Sequence variants of a minibinder against a ketol-acid reductoisomerase domain

Target, the N-terminal Rossmann domain of ketol-acid reductoisomerase (NADP(+)) from Leuconostoc mesenteroides subsp. cremoris: TKMFYDKDIDTKPLENKKIAVIGYGAQGHAQANNLRVSGFDVIMGLRPGKSFDSVKKDGFEVYSAAEATAQADVVMMETPDELQAAVWEKEVEPNLKAGSDLGFSHGFNIVYGLIKPNADINVMIIAPKGPGNIERRQFVEGGGIPSLYGVHQDPTGDTAEVAKAYAKGIGSGCAGILET

Starting design, a 73-residue minibinder: DRELFRFFFQNFVRIYRSYRRSGDATAAERRQLADFYLNFFRTDYPDAFAEYLRNGDPEFVRAFREAVLDAFQ

Modelled complex:
């Protein structure tokens, strides 16, 4: 199993991409904030409600999941697994551009085929190994938690590099990023 | 994979001890971390977990057991 650290990872594959994080639970909050501190361009995709206000208070541009997807080059699904298929079908799938990177932090929906992205979509898994609040707090303290990454579809040929850059951006490069 | 399990086991111990010492995490947050890693170990690495508790580095095994006692009372 291959292990990567900060020094092994070039962030250039992600630096010019707009990242939409869909969902602002503990993991979505951690990933979005860590990525922004790392210097990446992050927008949020949510349903209107109290989370909208929280996201705006945290300084993010926030849109519907559909609108965020339409603008983004990387779309990271951080809604609960049991809701993801519905959000995917209604809001993400219709707006996802060919050649985009679609990411998940849990493999359930992709591995078991409950979400089946078009073949022209890059599909990656970035699975931080810890709760989101710990992921955020470790990052703020100058550390991080380890992540696994995997590539499920790779039509553009660079999905592994995007995934590793993403994992570095959320803080996993000091603890270890493991290829699966 | 016993090497990957050891890596995650030692990371859990490191993070848990850091938060217990600093006081930055509440008791509920420490429990959440312990719950995550116990589920992860039992599900993905059941044999490596059992073997490491029997035969692993005594310092890490002791620290792990202390973390579990702290988290779950």
């Amino acid at each position: 199993t291959k292990m990567f650290y900060d020094k092994d990872i070039d962030t250039k594959p992600l630096e010019n991409k707009k990242i939409a994080v869909i969902g602002y639970g503990a993991q979505g909050h951690a990933q979005a904030n860590n990525l922004r501190v790392s210097g990446f361009d992050v927008i949020m995709g949510l349903r209107p409600g109290k989370s909208f206000d929280s996201v705006k208070k945290d300084g993010f541009e926030v849109y519907s999941a559909a609108e965020a997807t339409a603008q983004a080059d990387v779309v990271m699904m951080e809604t609960p697994d049991e809701l993801q298929a519905a959000v995917w079908e209604k809001e993400v799938e219709p707006n996802l551009k060919a050649g985009s990177d679609l990411g998940f932090s849990h493999g359930f929906n992709i591995v078991y085929g409950l979400i089946k992205p078009n073949a022209d979509i890059n599909v990656m898994i970035i699975a931080p190994k810890g709760p989101g609040n710990i992921e955020r707090r470790q990052f703020v303290e100058g550390g991080g938690i380890p992540s696994l990454y995997g590539v499920h579809q790779d039509p553009t040929g660079d999905t592994a590099e995007v995934a590793k850059a993403y994992a570095k951006g959320i803080g996993s490069g000091c603890a270890g990023i493991l290829e699966t | 994979d016993r090497e990957l399990f050891r890596f995650f086991f030692q990371n859990f111990v490191r993070i848990y001890r850091s938060y217990r010492r600093s006081g930055d995490a509440t008791a509920a947050e420490r429990r959440q971390l312990a719950d995550f890693y116990l589920n992860f170990f039992r599900t993905d690495y059941p044999d490596a977990f059992a073997e490491y508790l029997r035969n692993g580095d005594p310092e890490f095994v002791r620290a792990f057991r202390e973390a579990v006692l702290d988290a779950f009372q």

The site on the target runs from Pro128, Lys129, Gly130 and Pro131 into a helix bearing Asn133, Ile134, Arg137, Gln138 and Glu141. It also takes in the loop from Gly144 to Pro146, the strand residues Met3, Leu148 and Leu178, and the loop residues Thr1, Tyr5, Ala175 and Gly176. All structures and outcomes here are computed rather than measured, with each replacement judged by how a structure prediction model scores the interface.

1. D24E lengthens an acidic side chain in a binder loop. The starting design cannot be placed reliably on the target, so the contacts of Asp24 are unknown. The variant scores level with the start and is set aside. Glu24 makes a backbone hydrogen bond to target Arg137 but lies near the like charge of target Glu141, and the two effects may offset each other.

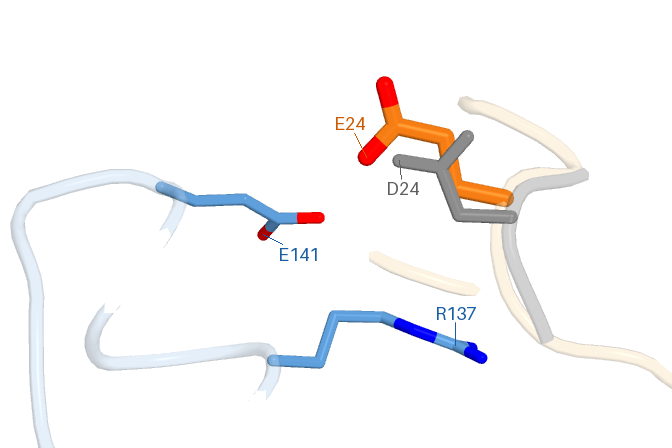
D24E near target Arg137 and Glu141, with the old side chain in gray, the new one in orange and target residues in blue. Each close-up shows one of several predicted models, with close polar atoms joined by dashes; the description keeps to bonds found in a majority of the models.

2. L33F puts an aromatic ring in binder helix 2, where Leu33 has no assignable partners. By the score, it is neither superior nor inferior to the start. The binding mode remains uncertain, suggesting that extra bulk here is not enough to settle it.

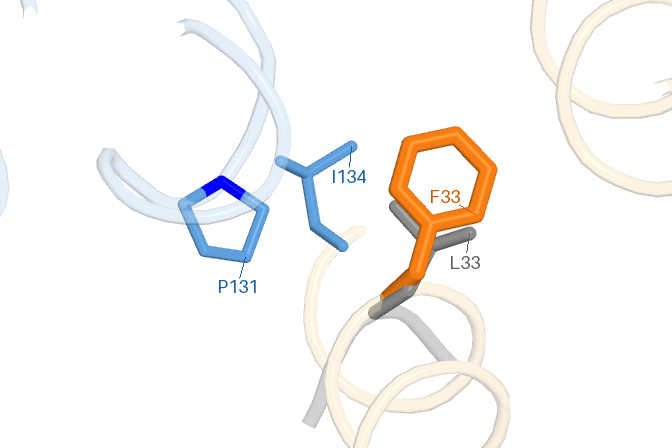
L33F with target Pro131 and Ile134.

3. Q32K adds a positive charge to helix 2 in place of Gln32, whose contacts are likewise unknown. The score stays about where it was. Lys32 only grazes target Pro131 and Asn133, probably too lightly to matter.

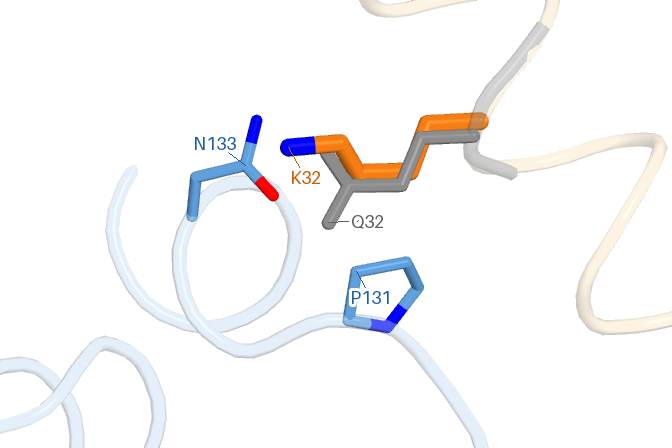
Q32K with target Pro131 and Asn133.

4. F36Q exchanges a helix 2 ring, also without defined partners in the start, for a polar amide. This variant scores below the starting design. It too lacks a dependable placement, so contacts cannot explain the drop, though the loss of nonpolar surface is a plausible cause.

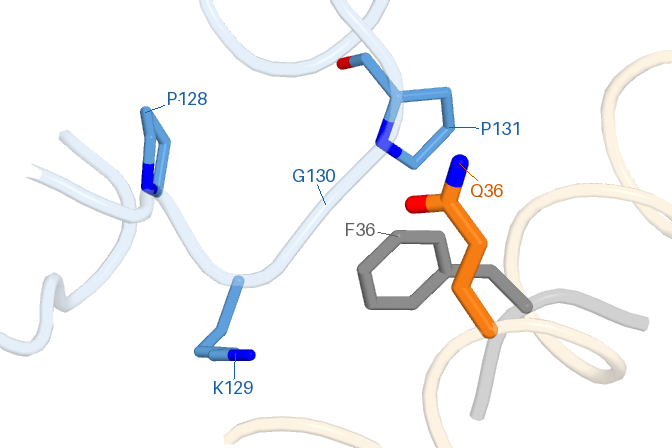
F36Q beside target Pro128, Lys129, Gly130 and Pro131.

5. Q32L replaces the unplaced Gln32 of the starting design with a hydrophobic residue. The two designs score about alike, and the start remains the best design so far. Leu32 rests against target Pro131, a chemically reasonable pairing that seems to add little.

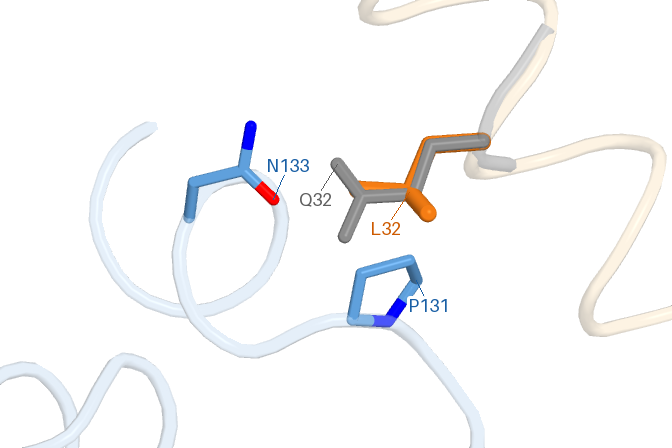
Q32L with target Pro131 and Asn133.

6. L4V shortens a hydrophobic side chain near the beginning of helix 1, where the contacts of Leu4 are undetermined. The variant scores above the start and becomes the best design so far. Val4 packs against target Thr1 and Leu178. Its compact, branched shape may fit this spot more easily than leucine and help helix 1 settle onto the target.

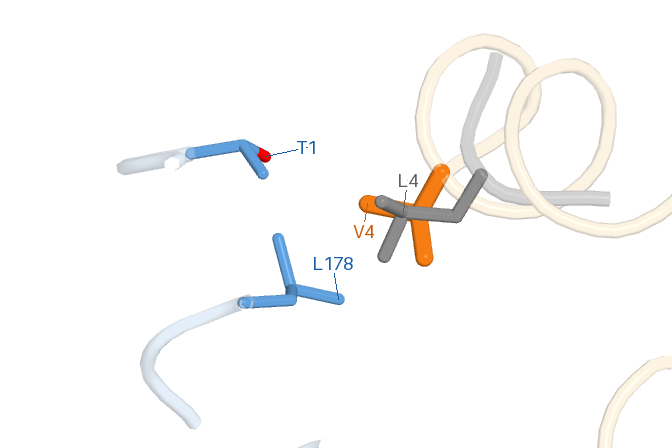
L4V with target Thr1 and Leu178.

7. F36T, made on the L4V design, introduces a small hydroxyl-bearing residue. In that design, binder Phe36 lies across target Lys129, Gly130 and Pro131. The variant is expected to be a weaker binder, and it no longer has a reliable pose. Glycine leaves the target backbone exposed for a flat ring to cover, and threonine is probably too small to do the same.

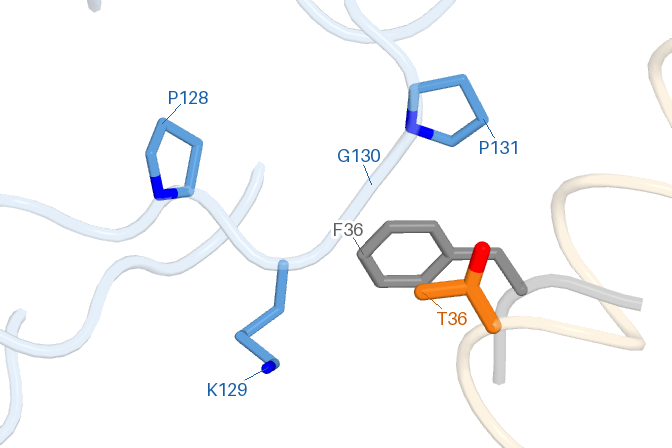
F36T beside the target stretch from Pro128 to Pro131.

8. E51D shortens an acidic residue in binder helix 3, where Glu51 has no consistent contact with the target. The score is essentially that of the L4V design. Asp51 finds no steady partner either, and keeping the same charge outside the interface presumably changes little.

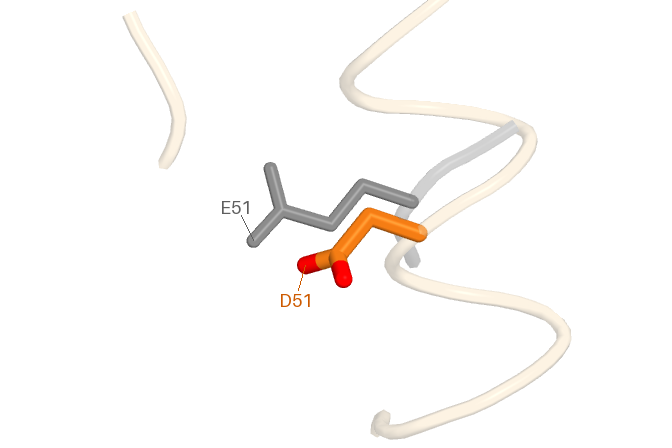
E51D, with no target residue close enough to be drawn.

9. F36N places a short amide where the binder's phenyl ring covers target Lys129, Gly130 and Pro131. It scores far below the best design so far. The model cannot position this variant with confidence. As with glutamine and threonine, the likely problem is that a polar side chain cannot stand in for a broad nonpolar face.

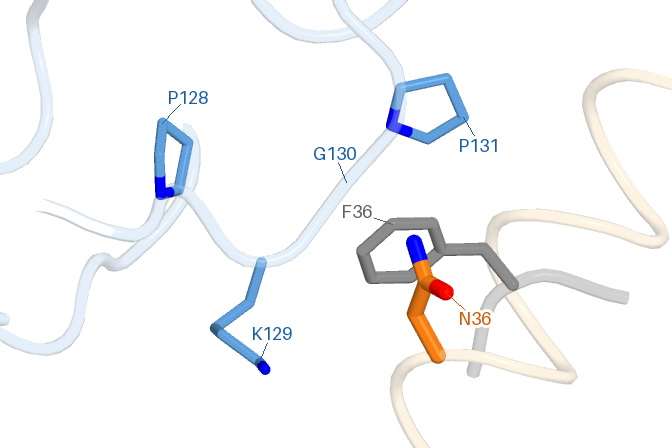
F36N with target Pro128, Lys129, Gly130 and Pro131.

10. N11Q extends by one methylene the helix 1 residue Asn11, which touches target Pro146. The result is a near tie with the L4V design, which is retained. Gln11 still meets Pro146, while binder Phe7 loses its contact with target Ala175, apparently at little cost.

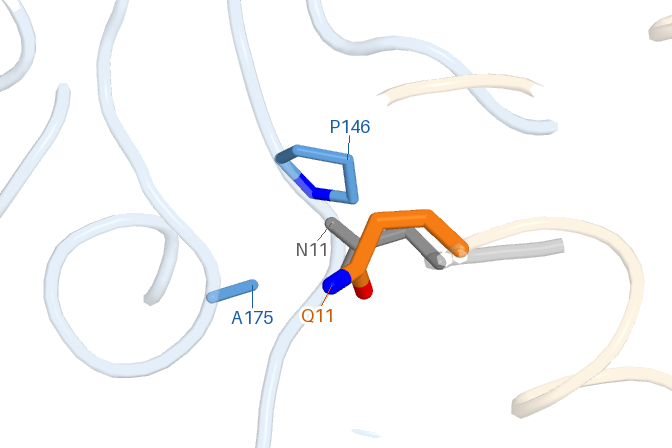
N11Q with target Pro146 and Ala175.

11. Y37L substitutes an aliphatic side chain for Tyr37 in helix 2. The tyrosine both packs against target Lys129 and hydrogen bonds to its backbone. By the score, the variant is inferior to the best design so far, and its placement becomes uncertain. Leucine has neither the hydroxyl nor the reach of the ring, and either loss could be responsible.

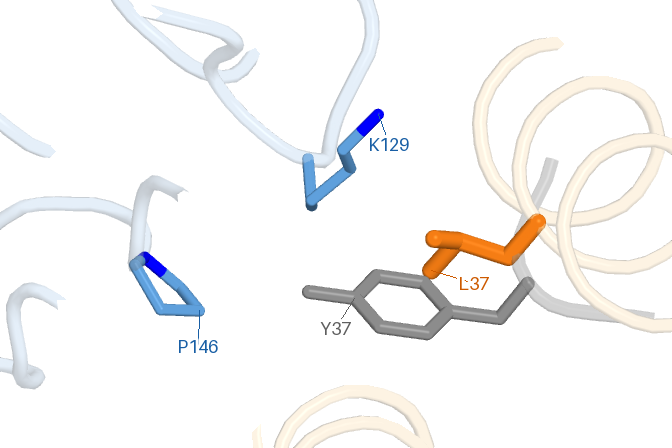
Y37L with target Lys129 and Pro146.

12. F36K sets a flexible, positively charged chain where binder Phe36 meets target Lys129, Gly130 and Pro131. The prediction is a much weaker binder than the L4V design, with no trustworthy pose. Repulsion from target Lys129 may contribute, but the neutral replacements also score lower, so the missing ring is the more likely common cause.

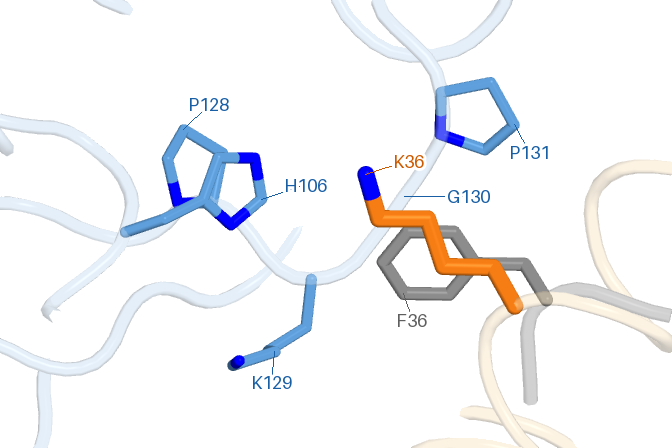
F36K with target His106 and the stretch from Pro128 to Pro131.

13. L69R changes a hydrophobic residue in binder helix 4 to a charged one. Leu69 makes no persistent contact with the target. The variant is superior by the score, and Arg69 is carried forward with Val4. The arginine has no steady target partner either, so contacts do not explain the gain. An indirect effect on the binder's own fold or surface is possible.

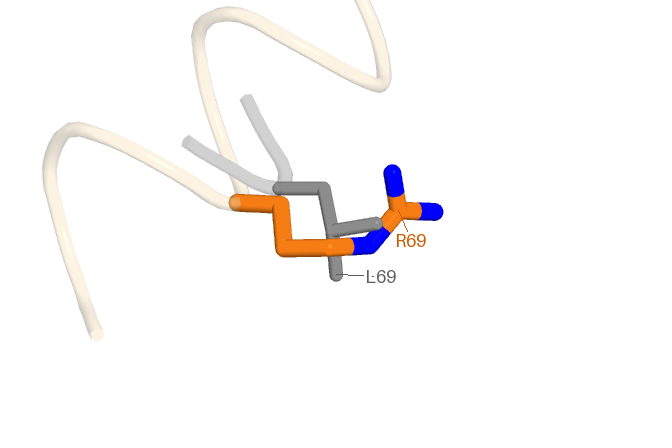
L69R, with no target residue near enough to appear.

14. Y19L trades a helix 1 tyrosine for a smaller aliphatic residue. Tyr19 lies against Ile134, Arg137 and Gln138 on the target helix. The variant scores far above the design carrying L4V and L69R, and takes over as the best design so far. Leu19 touches only Ile134, while new hydrogen bonds link binder Ser18 to target Gln138 and binder Ser22 to target Arg137. Leucine probably preserves the useful hydrophobic contact while leaving the target's polar side chains room to reach the serines.

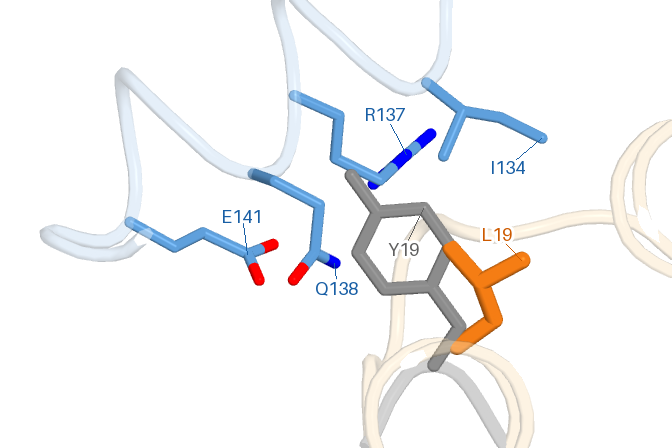
Y19L with target Ile134, Arg137, Gln138 and Glu141.

15. F7K brings a charge into helix 1, where Phe7 contacts target Met3, Pro146, Ala175 and Gly176. The score hardly moves from that of the best design so far, and Phe7 stays. Lys7 keeps only the Met3 contact, but binder Asn11 now packs against target Ala175 and hydrogen bonds to its backbone. Binder Phe8 parts from target Lys129, and the hydrogen bonds from binder Ser22 and Gln32 to target Arg137 and Asn133, respectively, disappear. The new Asn11 interactions may compensate for these losses.

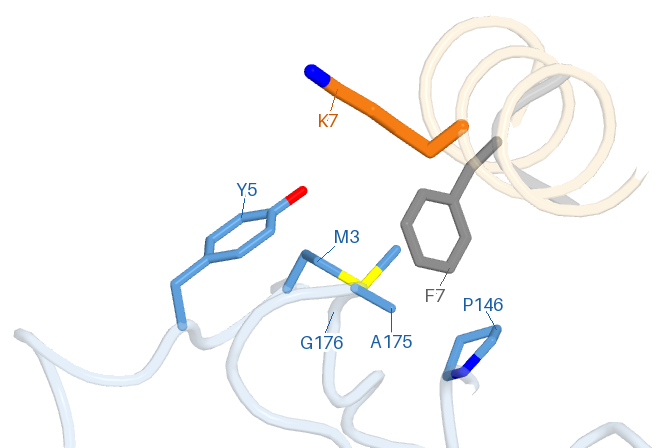
F7K with target Met3, Tyr5, Pro146, Ala175 and Gly176.

16. N11Q is now made on the design carrying L4V, Y19L and L69R, where Asn11 still sits against target Pro146. The variant scores on a par with that design and is not kept. Gln11 holds the Pro146 contact, binder Phe7 exchanges target Ala175 and Gly176 for Leu178, and binder Ser22 loses its hydrogen bond to target Arg137. The interface appears able to adjust to either amide.

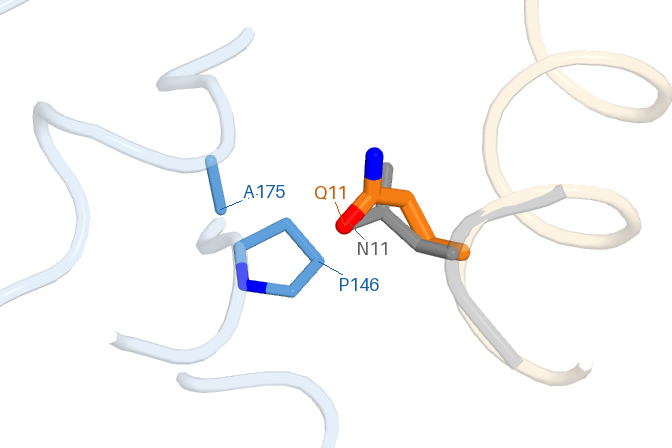
N11Q beside target Pro146 and Ala175.

The best design overall combines L4V, Y19L and L69R. It scores far above the start, and its interface is predicted with confidence.

Final design: DREVFRFFFQNFVRIYRSLRRSGDATAAERRQLADFYLNFFRTDYPDAFAEYLRNGDPEFVRAFREAVRDAFQ

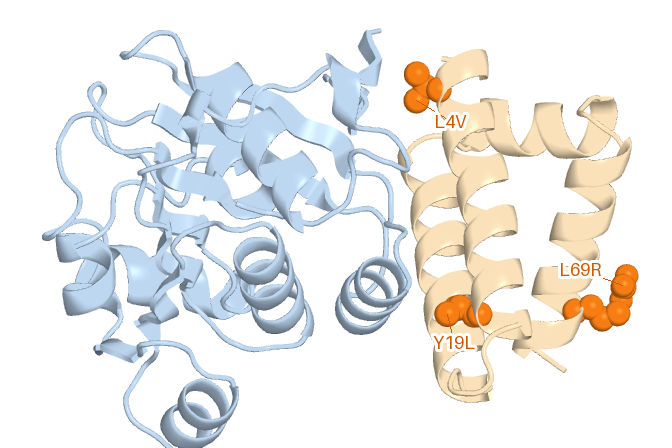
The whole final complex, with the target in pale blue, the binder in pale orange and the side chains that differ from the start as orange spheres.

Against this target, the predictions favor aromatic residues on binder helix 2 facing the target loop from Lys129 to Pro131. Binder Phe36 covers that loop and Tyr37 bonds to its backbone, while Phe40, which is not varied, also leans on target Lys129. On binder helix 1, they favor modestly sized aliphatic residues: valine over leucine at position 4, against target Thr1 and Leu178, and especially leucine over tyrosine at position 19, against target Ile134. Binder Phe8, Ile15 and Leu33 add further packing in the model.

The polar side chains of the target helix are met by polar partners. Binder Ser18 bonds to target Gln138, binder Ser22 to target Arg137, and binder Glu29 bonds to target Asn133 while forming a salt bridge with Arg137. Binder Arg14 also reaches the backbone of target Gly144. No replacement tests these bonds individually. Arginine is favored over leucine at binder position 69, for reasons the contacts leave open.

The replacements tried at binder positions 7, 11 and 51 make little predicted difference, as do those at 24, 32 and 33, although the latter are tested only on the poorly placed start. The changes to avoid, according to the predictions, are polar or charged residues at position 36, leucine in place of Tyr37, and a return to the bulkier side chains at positions 4 and 19.